# Tuning a helical minibinder against a YvlB domain

Our starting design is an 87-residue minibinder with five helices. It sits against a YvlB N-terminal domain-containing protein from Thermanaerothrix, touching both strands and helices.

Target sequence: MDAIREERLRVLEMVAQGLITAEEGARLIEALERPTPAVPAPSPASPAESGPRWLRVRVTELASGRTRVNVRLPVSVLEAGARIGARFAPGMGENERAQILRAVRAGTYGPILEVVDAEEGERVEIFLE

Starting binder: PTLSEFLEEQLENASPEIAPKIYKGYRLAKIAEEAEPSPETKELLKEGYKRYLIIVFGLLGVSEEEIESLSDEEWDEFIEAFREALQ

Predicted starting complex, target first:
Amino acid sequence: MDAIREERLRVLEMVAQGLITAEEGARLIEALERPTPAVPAPSPASPAESGPRWLRVRVTELASGRTRVNVRLPVSVLEAGARIGARFAPGMGENERAQILRAVRAGTYGPILEVVDAEEGERVEIFLE
Amino acid sequence: PTLSEFLEEQLENASPEIAPKIYKGYRLAKIAEEAEPSPETKELLKEGYKRYLIIVFGLLGVSEEEIESLSDEEWDEFIEAFREALQ
């Protein structure tokens, strides 16, 4: 039962080959997608050796509740960023980045941060898992 | 998991706005992983990591200027940290 997934991969391949633009690909994918329930739950926590291993970033549309983004990043990358990041000029998210790094260093599981962007109509949620 | 396997998981739930960007990195990872190891395939694999990292860094509020200021050595450190986490 992979028809929608296969068609989606075909559209993504067309964008990669340059047959259509990224904007055209996004429009075709949107036309193919149906509203889906919540993304799959994260795997159960493995026996944790030292706390959470992944940062999850979820972006949802306020009006529809549709998930726009649901990606994860290893916390080890964030720790590398902290070692390097004295040179990162803080952007608009400096306080938020500091919150994330403190939670990672504290080994805290679960939600860290929720930001509502009324101009974009989006909610950004950040979790450690 | 390999980088391509990880990216396939991210693609399953990606919105139309982000999926094509993730897919480009997925393609590079697949090509590099299926080819014989060489300096060229190592660079393709690094590009696969880098494309995904740029997406996520943007979501975390890192500006394009900050991303563009990263040295090759800093990118290698991020990529190695990511690669080790996938072990």

The binder's first helix lies by the target's Trp54 and Arg72, its third covers a hydrophobic patch including Val57, Val71 and Leu73, and its fifth runs along Val77, Ile84 and Phe88.

All structures and effects here come from computation, not experiment. Each step makes substitutions in the binder and compares the result with the parent, the best design so far.

## 1. What do four scattered substitutions do?

Glu12→Asp + Ile18→Met + Ala19→Val + Glu77→Tyr is predicted to be tolerated, and the parent stays. Met18 gains packing on the target's Val69. Tyr77 trades a salt bridge with the target's Arg83 for a hydrogen bond, keeps Ile84 and adds Ala80. Asp12 and Val19 make no lasting contact, and losses at the target's Val71 and Arg72 may offset the gains.

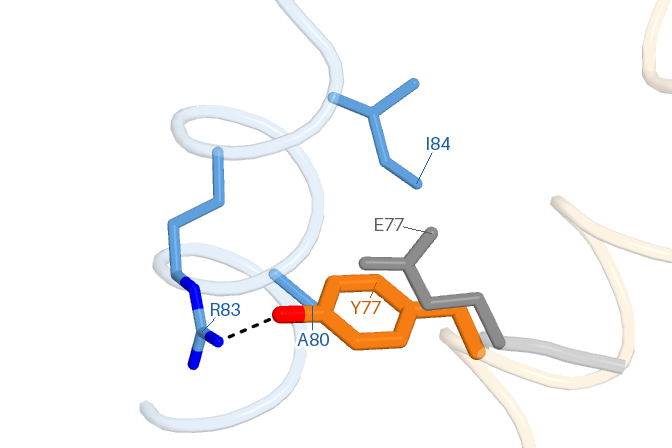
Glu77→Tyr beside the target's Ala80, Arg83 and Ile84, with the old side chain gray, the new one orange and target residues blue. Throughout, dashed lines are the polar contacts of just the one model drawn; the description keeps to bonds found in a majority of the models.

## 2. How does tryptophan fare at position 19?

Ala19→Trp is predicted to be severely damaging and is dropped. Ala19, in helix 2, has no stable target contact, and the variant cannot be placed reliably. Since valine passed in step 1, the much larger ring may simply lack room.

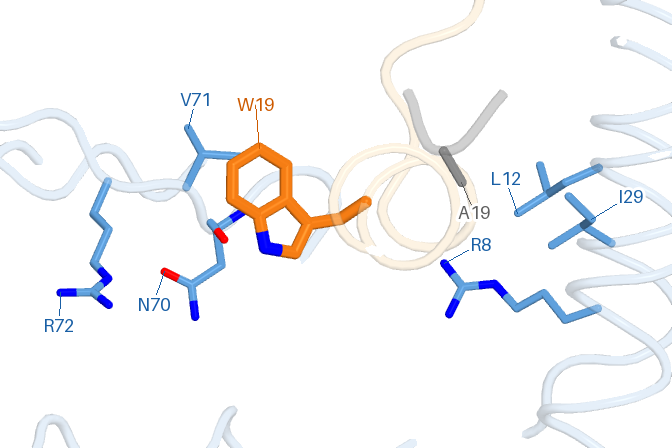
Ala19→Trp laid onto the parent's pose, near the target's Arg8, Leu12, Ile29 and Val71.

## 3. What does a negative charge do at position 10?

Gln10→Glu is predicted to leave binding about the same, so the parent stands. In helix 1, Gln10 hydrogen bonds to the backbone of the target's Arg72, whereas Glu10 forms salt bridges with Arg56 and Arg72. The charges match, but burying charge costs hydration, which may cancel the benefit.

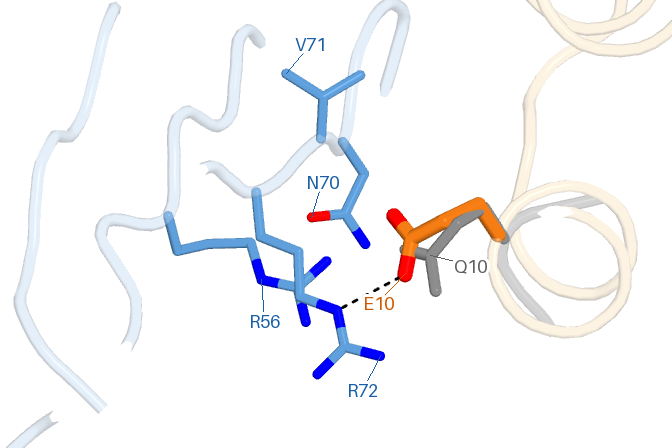
Gln10→Glu with the target's Arg56, Asn70, Val71 and Arg72.

## 4. What happens when a loop and two helices change together?

Pro16→Lys + Glu66→Leu + Phe78→His + Phe82→Tyr is predicted to bind far worse, with no dependable pose, and is discarded. In the parent, Phe78 covers the target's surface from Val77 to Phe88, and Phe82 rests on Pro74 and Val77. More polar rings may suit this greasy surface poorly, though the other substitutions could share the blame.

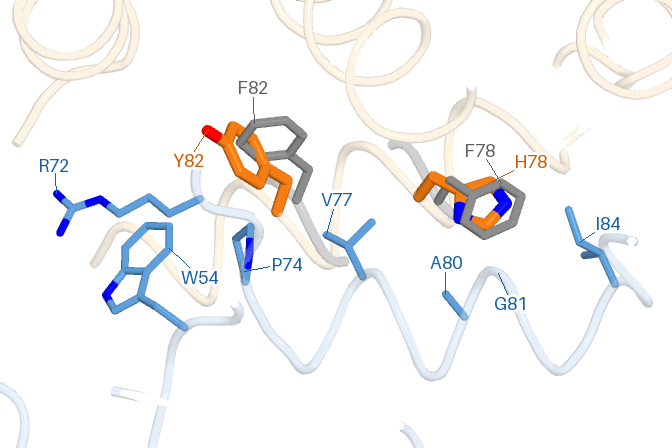
Phe78→His and Phe82→Tyr with the target's Trp54, Pro74, Val77 and Ile84.

## 5. Does a hydroxyl matter at position 57?

Phe57→Tyr is predicted to be neutral and is not kept. The ring, in helix 3, exchanges packing on the target's Val77 for Leu73. Its new hydroxyl shows no hydrogen bond, and contacts with the target's Arg66, Val69 and Phe88 lapse elsewhere.

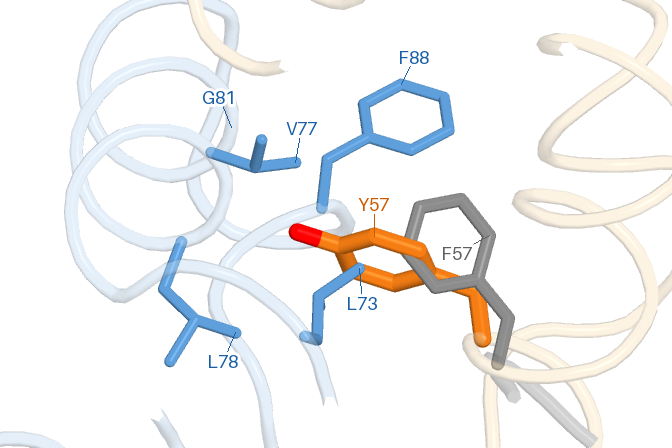
Phe57→Tyr among the target's Leu73, Val77, Leu78 and Phe88.

## 6. How do two earlier substitutions behave in new company?

Gln10→Glu + Ser15→Gly + Phe57→Tyr + Ile67→Phe is predicted to boost binding and becomes the parent. Glu10 again pairs with the target's Arg56 and Arg72. Tyr57 now packs against Leu73, Leu78 and Phe88 and hydrogen bonds to the backbone of Val77.

The binder's Phe67 reaches the target's Phe88, where isoleucine made no lasting contact, while Gly15 gives up serine's hydrogen bonds to Arg68. This step alone cannot assign the credit.

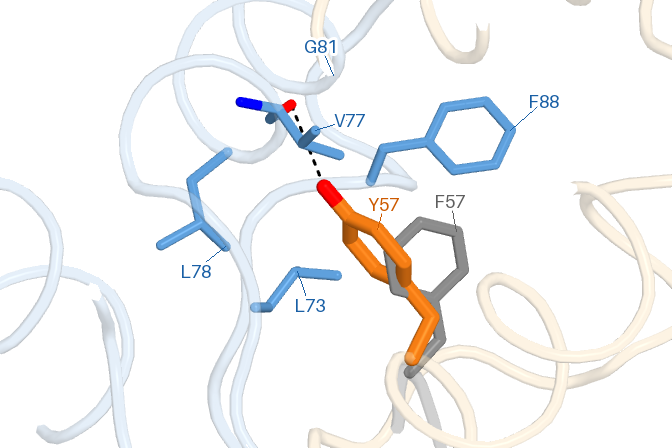
Phe57→Tyr in the combined variant, with the target's Leu73, Val77, Leu78 and Phe88.

## 7. What does asparagine do at position 81?

Ala81→Asn is predicted to be tolerated without displacing the parent. Both residues, in helix 5, pack on the target's Ser76 and Val77. Their hydrogen bond to Ser76 uses the binder's backbone, so it needs no particular side chain.

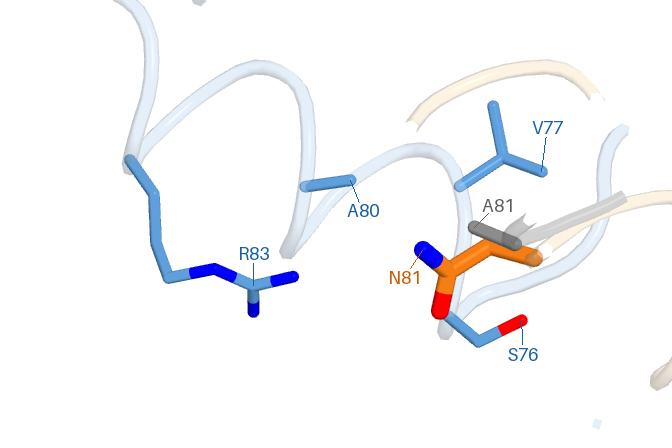
Ala81→Asn next to the target's Ser76, Val77, Ala80 and Arg83.

## 8. How does glutamine compare with leucine at position 60?

Leu60→Gln is predicted to destabilize the complex and is set aside. Leu60, in helix 3, nestles against the target's Leu55, Val57 and Pro90 and shares a backbone hydrogen bond with Gly91. Gln60 only grazes that loop, and the binder shifts. A polar amide is probably a poor match for this hydrophobic patch.

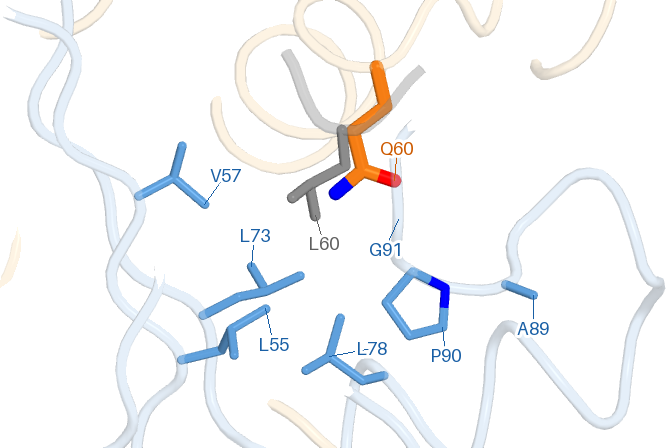
Leu60→Gln with the target's Leu55, Val57, Pro90 and Gly91.

## 9. What follows from shortening Glu66?

Glu66→Ala is predicted to be advantageous and is carried forward. The salt bridge from helix 4 to the target's Arg87 disappears, but Ala66 still packs on Arg87 and Phe88, and its backbone now hydrogen bonds to Arg87. The binder's Tyr57 also gains packing on Val77. A small, helix-favoring residue may let the surfaces settle together.

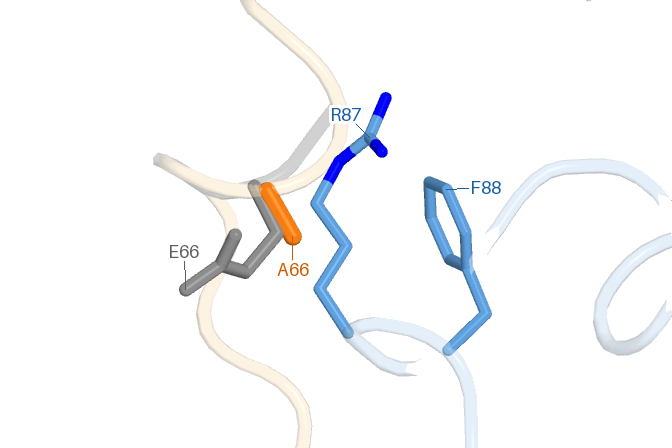
Glu66→Ala by the target's Arg87 and Phe88, with the old binder laid onto the new pose.

## 10. Tyrosine or glutamate beside the target's Arg72?

Tyr52→Glu is predicted to diminish binding sharply, so tyrosine stays. From helix 3, Tyr52 hydrogen bonds to the backbone of the target's Arg72. Glu52 hardly reaches that residue, and the binder moves. Glutamate is shorter and cannot normally donate a hydrogen bond, which may explain why opposite charges are not enough.

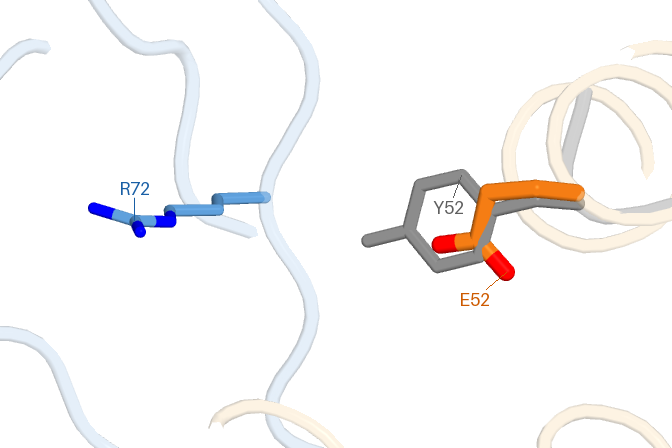
Tyr52→Glu beside the target's Arg72, with the old binder laid onto the new pose.

## 11. How much does size matter at position 56?

Val56→Ala is predicted to make little difference, and valine is retained. The smaller helix 3 residue loses the target's Val71 but keeps Leu73. New packing by the binder's Phe78 on Ala80 and Phe82 on Trp54 may compensate.

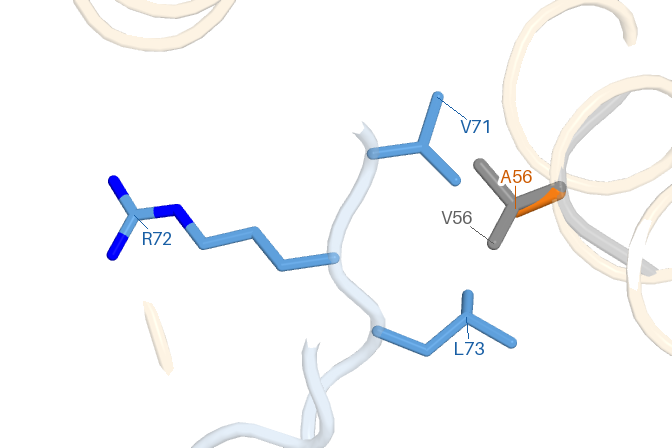
Val56→Ala facing the target's Val71, Arg72 and Leu73.

## 12. How does glutamine fare at position 19?

Ala19→Gln is predicted to be tolerated, leaving the parent in place. Ala19 now brushes the target's Arg8 and Leu12, while Gln19 makes no persistent contact. A flexible side chain can perhaps turn away where rigid tryptophan could not.

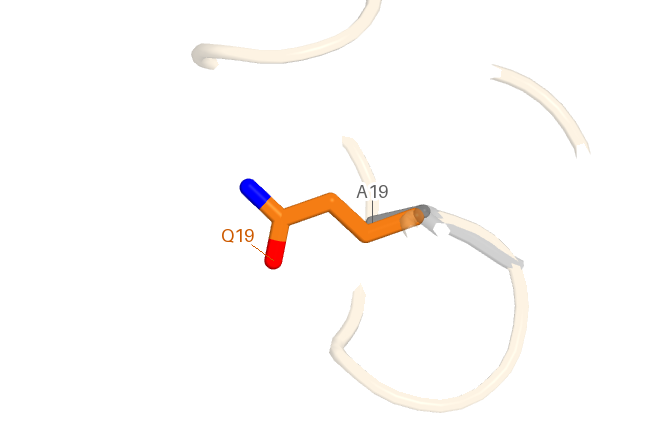
Ala19→Gln, with the old binder laid onto the new pose and no target residue close enough to draw.

## 13. What does trimming Leu59 do?

Leu59→Ala is predicted to bind more tightly and becomes the parent. Leucine packs on the target's Val69 and Val71, whereas alanine meets Val57. The binder's Val56 gains Arg72 and Phe82 gains Trp54, although Tyr57 and Leu60 lose some packing. Less bulk may help helix 3 seat against the strands, but the contacts alone do not settle it.

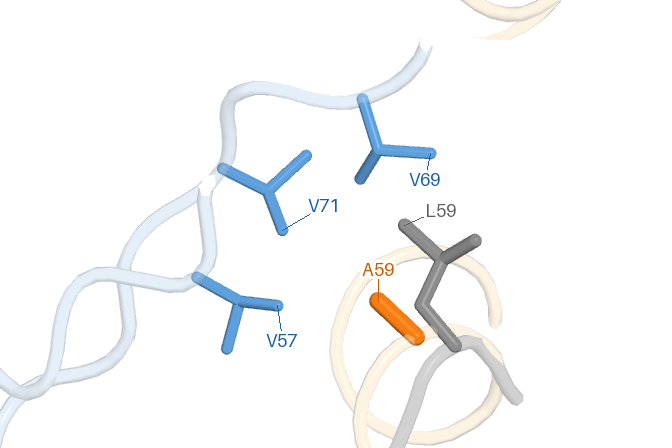
Leu59→Ala against the target's Val57, Val69 and Val71.

## 14. What does an aromatic ring do at position 74?

Glu74→Phe is predicted to bind much more weakly and is dropped. Both side chains, in helix 5, pack on the target's Ile84, so the local contacts do not explain the loss. The effect may be indirect, as the binder's Tyr57 and Leu60 lose their hydrogen bonds to the backbones of Val77 and Gly91.

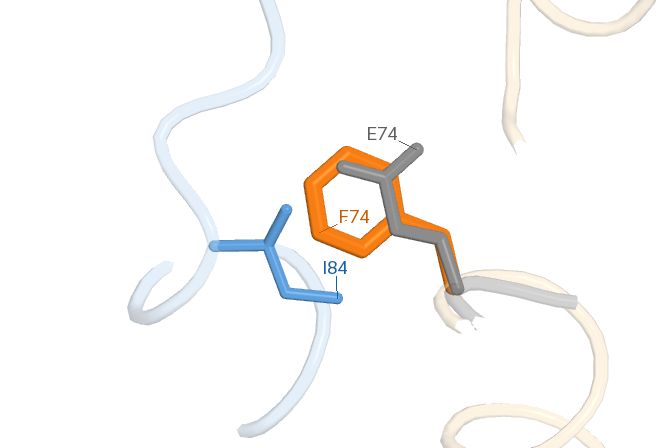
Glu74→Phe at the target's Ile84, with the old binder laid onto the new pose.

## 15. What comes of changing three helices at once?

Arg27→Phe + Tyr57→Gly + Phe82→His + Leu86→Glu is predicted to be highly damaging and is discarded. The binder shifts, and its Phe27 trades a salt bridge with the target's Glu13 for packing on the target's Glu24, Arg27 and Leu28. Gly57 loses all of tyrosine's contacts, His82 keeps only Pro74, and Glu86 leaves Trp54. Lost hydrophobic packing is a plausible cause, but no substitution can be singled out.

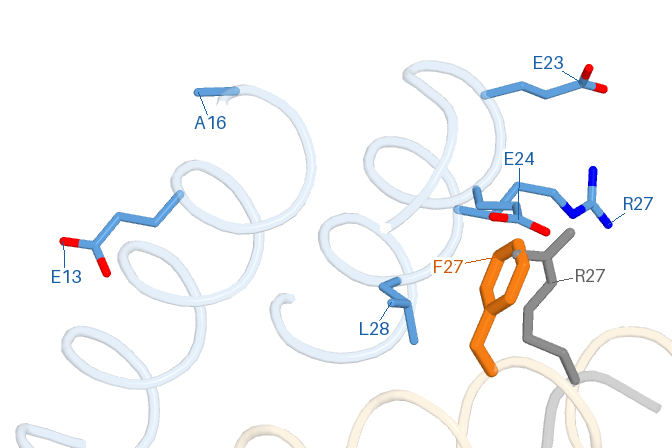
The binder's Arg27→Phe near the target's Glu13, Glu24, Arg27 and Leu28.

## 16. What if position 67 returns to isoleucine?

Phe67→Ile is predicted to bind worse, so phenylalanine stays. Isoleucine scarcely contacts the target's Phe88, and the neighboring Ala66 loses its hydrogen bond to Arg87. This isolates one substitution from step 6 and suggests that ring-to-ring packing contributes, at least in the current parent.

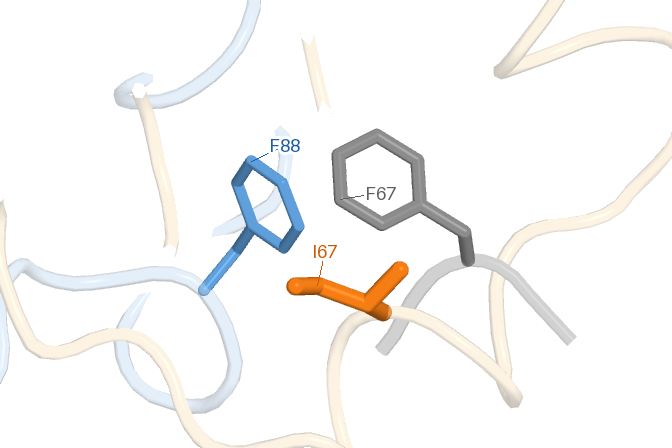
Phe67→Ile beside the target's Phe88.

## 17. What does one more carbon do at position 62?

Val62→Ile is predicted to diminish binding and is not kept. This loop residue still packs on the target's Phe88 and adds Ala89. The contacts offer no clear reason for the loss, though crowding is possible.

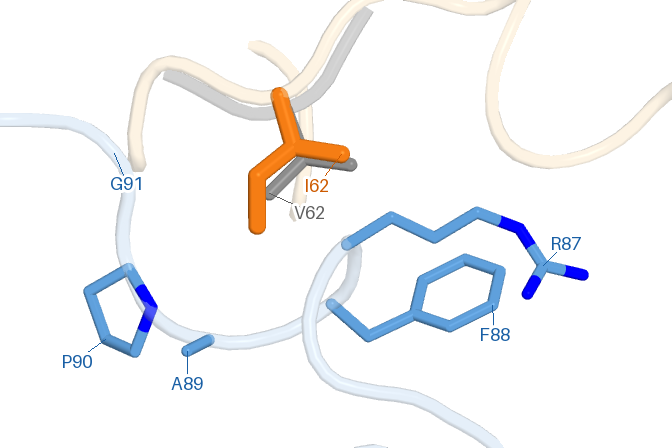
Val62→Ile by the target's Arg87, Phe88, Ala89 and Pro90.

## What the predictions favor

The best design comes from step 13 and carries Gln10→Glu + Ser15→Gly + Phe57→Tyr + Leu59→Ala + Glu66→Ala + Ile67→Phe. It is predicted to bind far better than the start, with a confidently modelled interface.

Final binder: PTLSEFLEEELENAGPEIAPKIYKGYRLAKIAEEAEPSPETKELLKEGYKRYLIIVYGALGVSEEAFESLSDEEWDEFIEAFREALQ

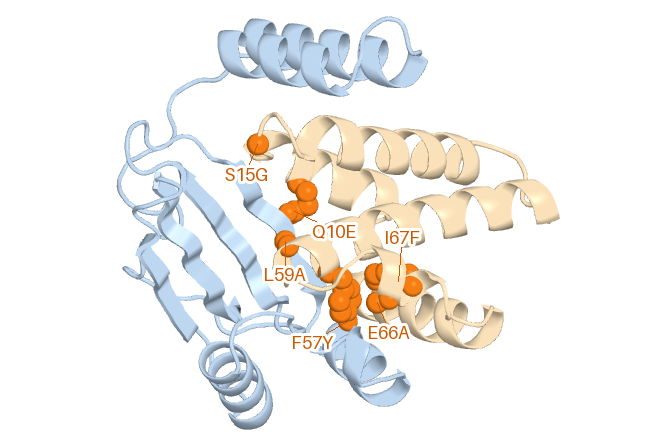
The whole final complex, with the target pale blue, the binder pale orange and side chains that differ from the start as orange spheres.

The predictions favor a hydrophobic center held by hydrogen bonds to the target's backbone. On the binder, that means leucine at 60 against the target's Leu55 and Val57, phenylalanine at 67 against Phe88, and tyrosine at 52 reaching Arg72. Tyr57, Phe78 and Phe82 cover the surface around the target's Val77, though their removal was only tested alongside other changes.

Alanine is favored at binder positions 59 and 66, while 56 and 81 allow some latitude. Glu10 complements the target's arginines, but shows no predicted gain alone.

The models argue against tryptophan at 19, glutamate at 52, glutamine at 60, isoleucine at 62 or 67, and phenylalanine at 74. On this target, they favor a close fit over added bulk or extra salt bridges.